User: A cysteine, the only one in this bacterial MIP18 family-like domain-containing protein, sits in a loop at the site a nanobody is meant to cover.

The target is: MKLREKIIQRLKEVIDPETLVDVVSMGLIKNLNVTEEGNVSLEFQPSSSVCPLALPLALDIENALKTLSEIRDLSVTIRDHQMAVELNRYLKKERE

The starting nanobody is: QVQLQESGGGLVQAGGSLRLSCAASGSTSSIFIMGWYRQAPGKEREFVAGILPLGLTLYADSVKGRFTISRDNDTVYLQMNSLKPEDTAVYYCAAYTWRRGIPGSITAYWGQGTQVTVSS

The predicted pose of the binder on its target:
């Protein structure tokens, strides 16, 4: 199975607790890019600009993908949120 | 595991103020977000205001500048000023628990709701 497909399957394990639907099926994962070297970037677009769960869901996305040893570098960015700048600053510092 | 008790609702004239309170009890140490939602008759429940980690606050556009959310330990407050008839709704307190590093561990807890009625 290709790395991109492994990423999508792993992200389906991240569930939005308000809808009980995974973040992939809800269309919240945008601009997923995967290089042959294992460099991965994606954007997380919360279901609303005031979603209170944007940070913990973004951290759950990061943690789910960190279990894939084929990923060399991972970048997850929150988009279209009232606090995107502040939350993305936190994500950059929390590199887990 | 978490129980939420709202108070402070009531009847008020347009332009008036109310302060809602929500006390959390039970296993509260894992609560990382608290906030308020509301549901008017015939409408879906909508987000009003929330207190996030890092001291961040969120407000729906319809209440910005009029409502202020604050938190003291396990109690969250919503100060509602300049109330309008369209603010009439049942207001629900919400708390979210999260176990860091465990996907799917975000759990929502809800209060029973408190009625806010704004007469014109």
């Amino acid at each position: 199975m290709k790395l991109r497909e492994k990423i999508i399957q792993r992200l389906k394990e991240v569930i939005d607790p308000e809808t009980l639907v995974d973040v992939v099926s809800m269309g919240l994962i945008k601009n997923l890019n995967v290089t042959e070297e294992g460099n991965v970037s994606l954007e997380f677009q919360p279901s609303s600009s005031v979603c209170p769960l944007a940070l913990p869901l973004a951290l759950d996305i990061e943690n789910a993908l960190k279990t894939l040893s084929e990923i060399r570098d991972l970048s997850v960015t929150i988009r279209d949120h009232q606090m995107a700048v502040e939350l993305n600053r936190y994500l950059k510092k929390e590199r887990e | 595991q978490v129980q939420l008790q709202e108070s402070g609702g009531g009847l008020v004239q347009a332009g008036g103020s109310l302060r809602l309170s929500c006390a959390a009890s039970g296993s509260t140490s894992s609560i990382f977000i608290m906030g308020w939602y509301r549901q008017a008759p015939g409408k879906e429940r909508e987000f009003v205001a929330g207190i996030l980690p890092l001291g961040l606050t969120l407000y729906a556009d319809s209440v910005k500048g009029r409502f202020t959310i604050s938190r003291d330990n396990d109690t969250v407050y919503l100060q509602m000023n300049s109330l309008k008839p369209e603010d009439t709704a049942v207001y629900y307190c919400a708390a979210y628990t999260w176990r860091r590093g465990i996907p799917g561990s975000i759990t929502a807890y809800w209060g029973q709701g408190t009625q806010v009625t704004v007469s014109s």

How should I read the mutations tried on it?

Reply: All structures are modeled, so every effect on binding is a prediction, not a measurement. Numbering runs sequentially along each chain, without an antibody scheme. Each step mutates the nanobody and is compared with the incumbent, the best design so far.

User: The first step is Y96R in CDR3. The tyrosine hydrogen-bonds to target E18 and rests against L53.

Reply: This is computed to be unfavorable. Arginine keeps both partners and forms a salt bridge with E18, but a flexible, charged chain probably fits beside the leucine less well than a flat ring.

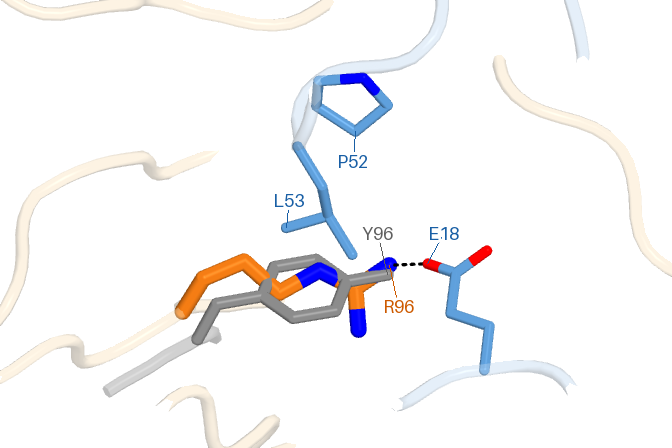
Y96R with target E18, P52 and L53; close-ups show the old side chain gray, the new one orange and target residues blue. Each close-up shows one of several predicted models, with close polar atoms joined by dashes; the text counts only contacts that most of the models share.

User: What about L56E in CDR2, where leucine lies against target M83 and E86?

Reply: It is expected to reduce affinity. Glutamate keeps M83 but loses E86, and binder L58 leaves target Q82. Repulsion between the glutamates is a likely cause.

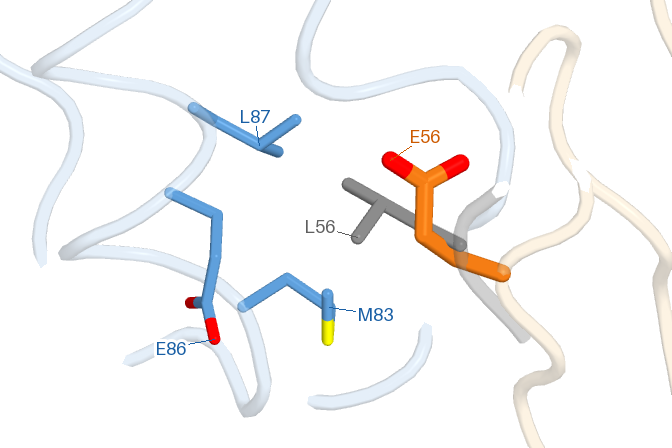
L56E with target M83, E86 and L87.

User: I102S changes a CDR3 isoleucine that only grazes target D60.

Reply: The mutation is computed to be favorable and joins the incumbent. Serine contacts target N63, its backbone hydrogen-bonds to R10, and binder P103 gains target E13 and V14. Shedding a little-used hydrophobic side chain may let the loop settle against this polar patch.

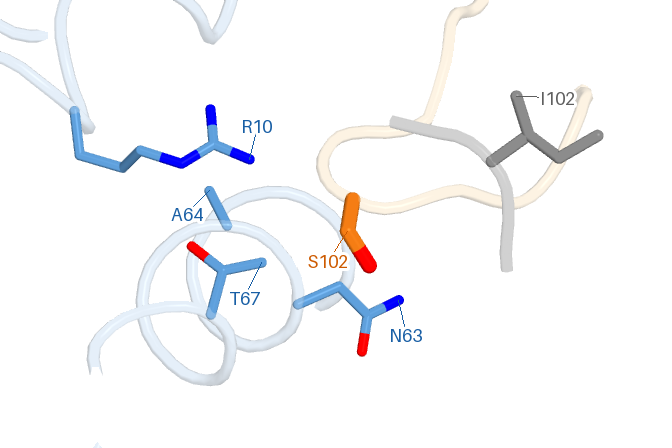
I102S, with the old binder laid onto the new pose, near target R10, N63, A64 and T67.

User: And Y96A, replacing the tyrosine that meets target E18 and L53?

Reply: A large reduction in affinity is expected. Alanine hardly reaches L53, the E18 hydrogen bond disappears, and binder S102 loses its bond to target R10. Removing the ring probably leaves a gap that unsettles the wider interface.

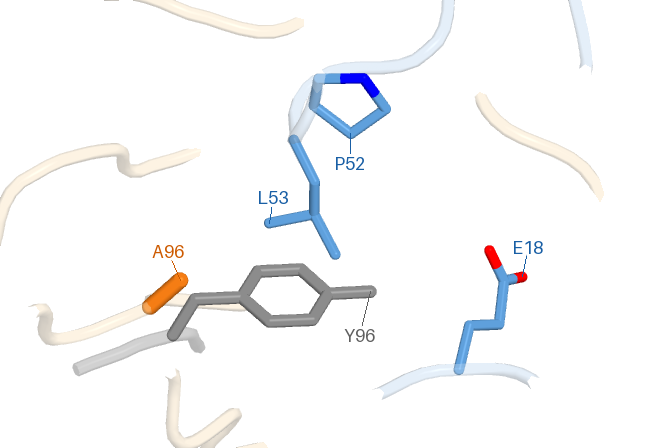
Y96A with target E18, P52 and L53.

User: Next is L54I+L56D+G101N+P103M. In CDR2, L54 touches target Y90 and L56 touches M83. In CDR3, the G101 backbone bonds to target N63, while P103 meets E13, V14, D60 and A64.

Reply: Together they are computed to be strongly unfavorable. I54 and D56 keep their partners, but N101 loses the hydrogen bond, M103 trades V14 and D60 for R10, and binder S102 loses its contacts. A reshaped loop or an acid near target E86 could be responsible, though no mutation is isolated.

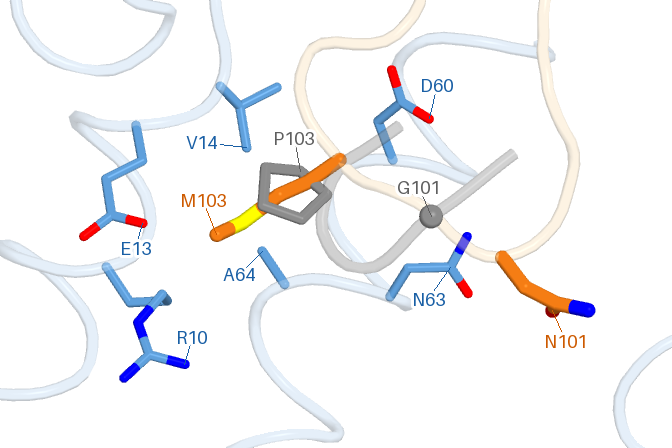
P103M and G101N with target R10, E13, V14, D60, N63 and A64.

User: How does L56P+Y59R+S105M+I106V fare? L56 touches target M83, and the Y59 backbone bonds to Q82. In CDR3, S105 skims target D60, and I106 nestles among P17, L53, P56 and L57.

Reply: This set is expected to reduce affinity sharply. The CDR2 replacements keep their partners, M105 finds no lasting contact, and V106 loses L53 and L57. Binder L52 and L58 also shed contacts. Thinner hydrophobic packing is a plausible cause, but the mutations cannot be separated.

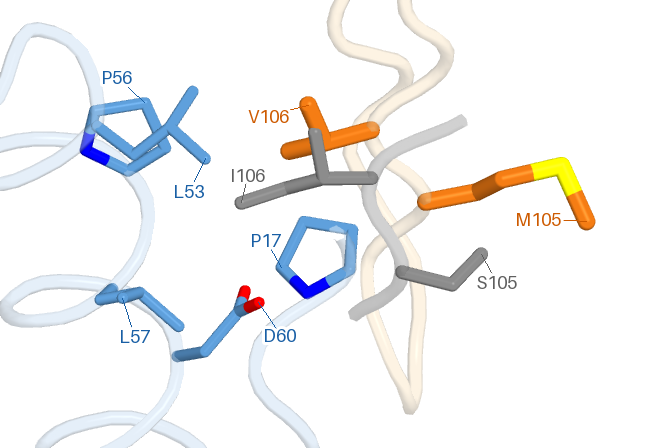
I106V and S105M with target P17, L53, P56, L57 and D60.

User: What does L56R do to the leucine beside target M83?

Reply: It is expected to enhance affinity and is carried forward. Arginine forms a salt bridge with target E86, and binder D61 and K64 gain hydrogen bonds to Q82, although binder L54 and L58 give up some packing. Given the glutamate result here, complementary charge is the likely explanation.

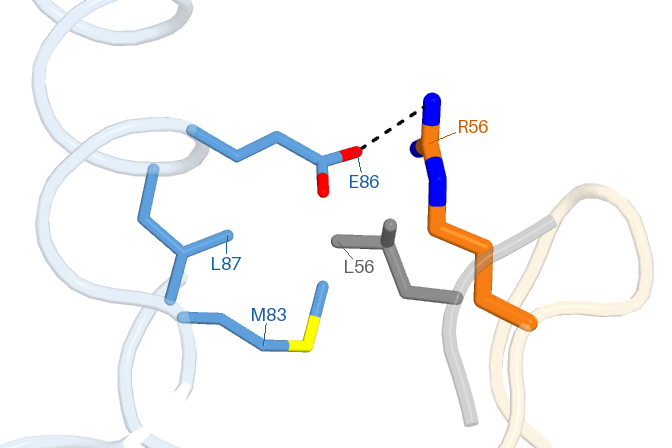
L56R with target M83, E86 and L87.

User: Y96R comes up on this incumbent, where the tyrosine contacts target P17 and L53 and bonds to E18.

Reply: Here it is computed to be strongly unfavorable. The complex cannot be placed reliably, so arginine's contacts are unknown. The result is consistent with this position preferring a ring.

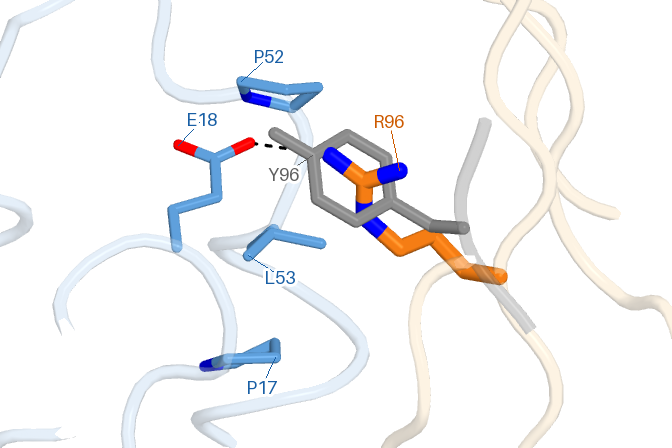
Y96R with target P17, E18, P52 and L53.

User: Then L58H, at a CDR2 leucine lying against target P52, H81 and M83?

Reply: Affinity is expected to fall steeply, again without a trustworthy binding geometry. Histidine's polar, rigid ring may suit the proline and methionine poorly, but there are no dependable contacts to confirm that.

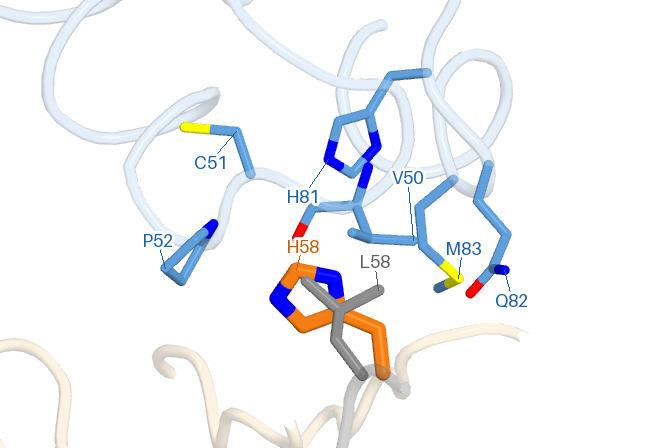
L58H with target V50, C51, P52, H81, Q82 and M83.

User: Consider F32W+I33V+L52V+Y96F. In CDR1, F32 touches target P56 and I33 touches P52. CDR2's L52 brushes target P52 and M83, and Y96 still meets P17, E18 and L53.

Reply: The combination is computed to be favorable and becomes the incumbent. W32 spans target L55, P56 and L59, V33 adds L53, and V52 sits firmly against P52 and M83. F96 keeps P17 and L53 without the E18 bond, while binder D61 and K64 lose their bonds to Q82. Better hydrophobic fit probably outweighs those losses, though no single mutation can take the credit.

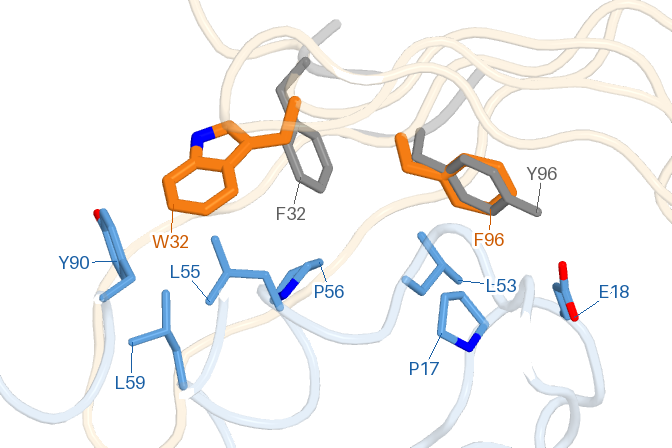
Y96F and F32W with target P17, E18, L53, L55, P56, L59 and Y90.

User: What of L54I alone? That leucine now contacts target M83, E86 and Y90.

Reply: The swap is computed to be unfavorable. Isoleucine keeps M83 and Y90 and exchanges E86 for L87. Branching nearer the backbone may fit less comfortably, but the contacts offer no clear explanation.

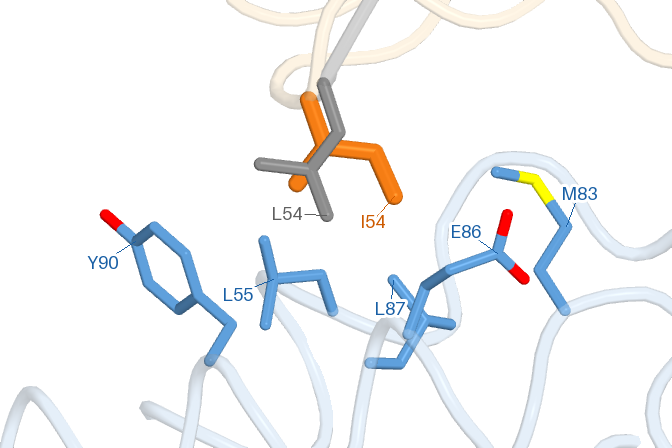
L54I with target L55, M83, E86, L87 and Y90.

User: S105V replaces the serine that skims target D60.

Reply: Affinity is expected to stay about the same, so serine remains. Valine makes equally faint contact, suggesting this side chain contributes little.

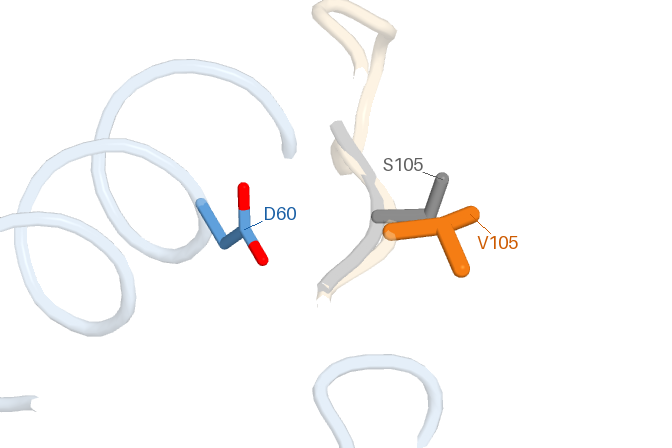
S105V with target D60.

User: And A108F, at a CDR3 alanine just within reach of target P17?

Reply: That is computed to be strongly unfavorable. Phenylalanine contacts target P17, E18 and L53, but binder F96 loses P17, and binder V33 loses target P52 and L53. The added ring seems to crowd out existing packing.

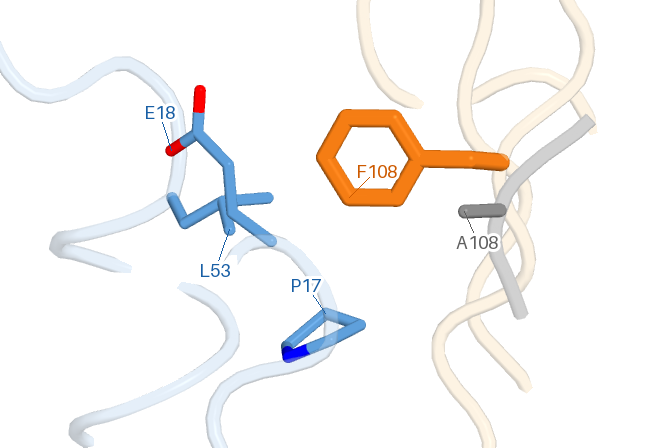
A108F with target P17, E18 and L53.

User: P103S changes the proline resting on target V14, D60 and A64.

Reply: It is computed to be roughly neutral and is not kept. Serine has no persistent contact, and the backbones of binder G101 and G104 lose their bonds to target N63 and D60. The contacts do not explain why this costs so little.

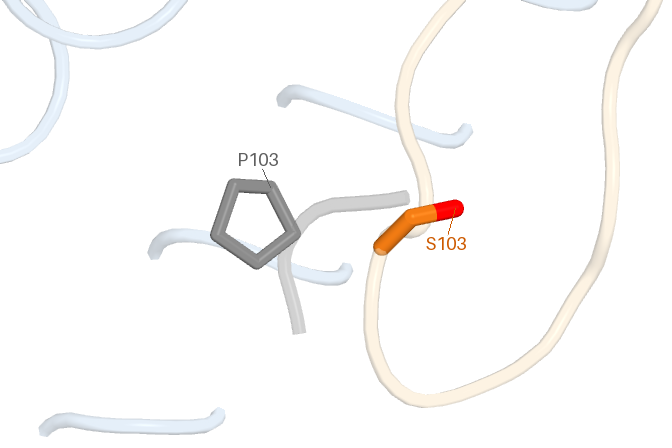
P103S, with the old binder laid onto the new pose and no target residue close enough to draw.

User: What about Y59F in CDR2? The tyrosine now only brushes target V50.

Reply: Essentially no change in affinity is expected, and the incumbent stands. Phenylalanine brushes V50 too, so the hydroxyl appears dispensable.

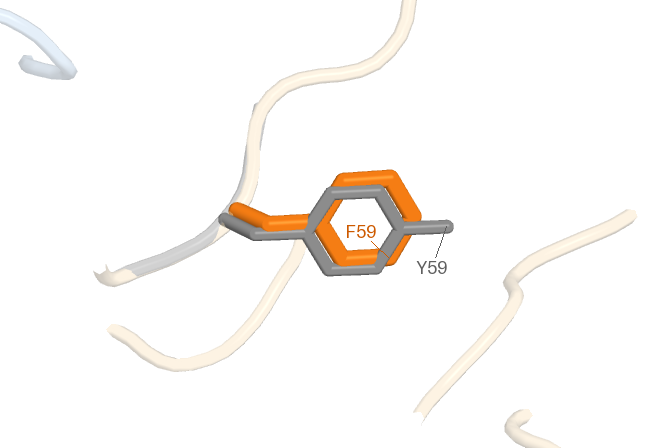
Y59F, with no target residue close enough to draw.

User: And Y59H, at that same tyrosine near target V50?

Reply: This is also computed to be about neutral, leaving tyrosine in place. Histidine remains at the fringe of V50, probably too peripheral for ring chemistry to matter.

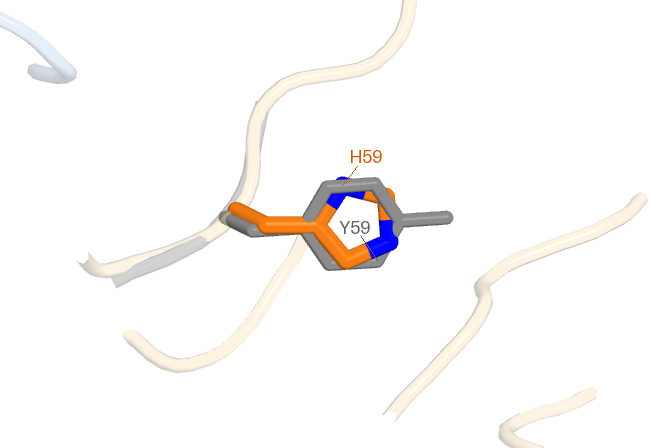
Y59H, with no target residue close enough to draw.

User: V33S alters the CDR1 valine lying against target P52 and L53.

Reply: It is expected to reduce affinity greatly. Serine scarcely reaches either, while binder W32 loses target L59 and binder P53 loses target L55. A small polar group probably leaves this hydrophobic loop poorly covered and loosens the neighboring packing.

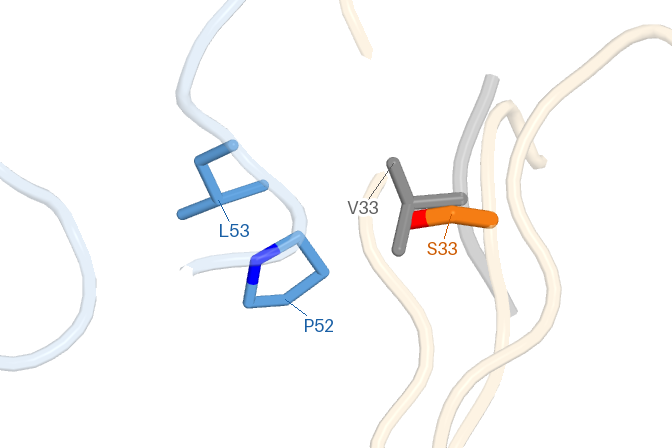
V33S with target P52 and L53.

User: Which design comes out best overall?

Reply: The one carrying F32W+I33V+L52V+L56R+Y96F+I102S. It is expected to enhance affinity greatly over the start, and its interface is modeled with confidence.

Its sequence is: QVQLQESGGGLVQAGGSLRLSCAASGSTSSIWVMGWYRQAPGKEREFVAGIVPLGRTLYADSVKGRFTISRDNDTVYLQMNSLKPEDTAVYYCAAFTWRRGSPGSITAYWGQGTQVTVSS

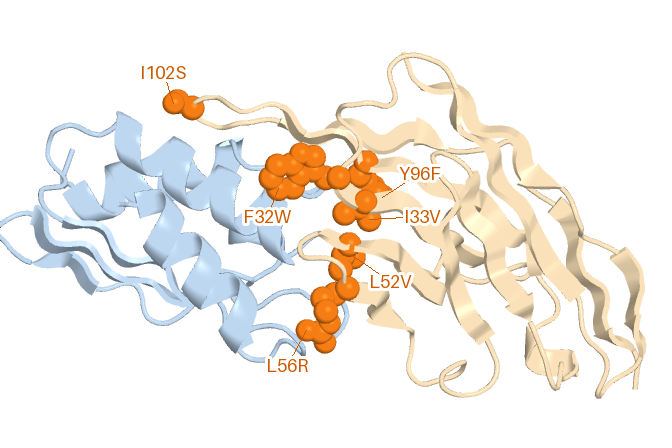
The whole final complex, target pale blue and binder pale orange, with side chains that differ from the start as orange spheres.

User: So what does this target want from a binder?

Reply: The predictions favor close hydrophobic coverage of target P17, P52, L53 and P56. That means an aromatic ring at binder position 96 and a branched nonpolar side chain at 33, supported in the model by W32, F47, V52, W98 and I106. Around target M83, they favor leucines at binder 54 and 58, with arginine at 56 to pair with target E86.

At the polar rim, serine is favored over isoleucine at binder 102, near target R10 and N63. Binder Y37 and W98 keep modeled hydrogen bonds to target E18 and D60, though neither is mutated. Binder 59, 103 and 105 tolerate the single mutations tried.

The predictions argue against an acid at binder 56, arginine or alanine at 96, serine at 33, isoleucine at 54, histidine at 58 and a bulky ring at 108. A new contact, even a salt bridge, appears to help only when the central hydrophobic fit survives.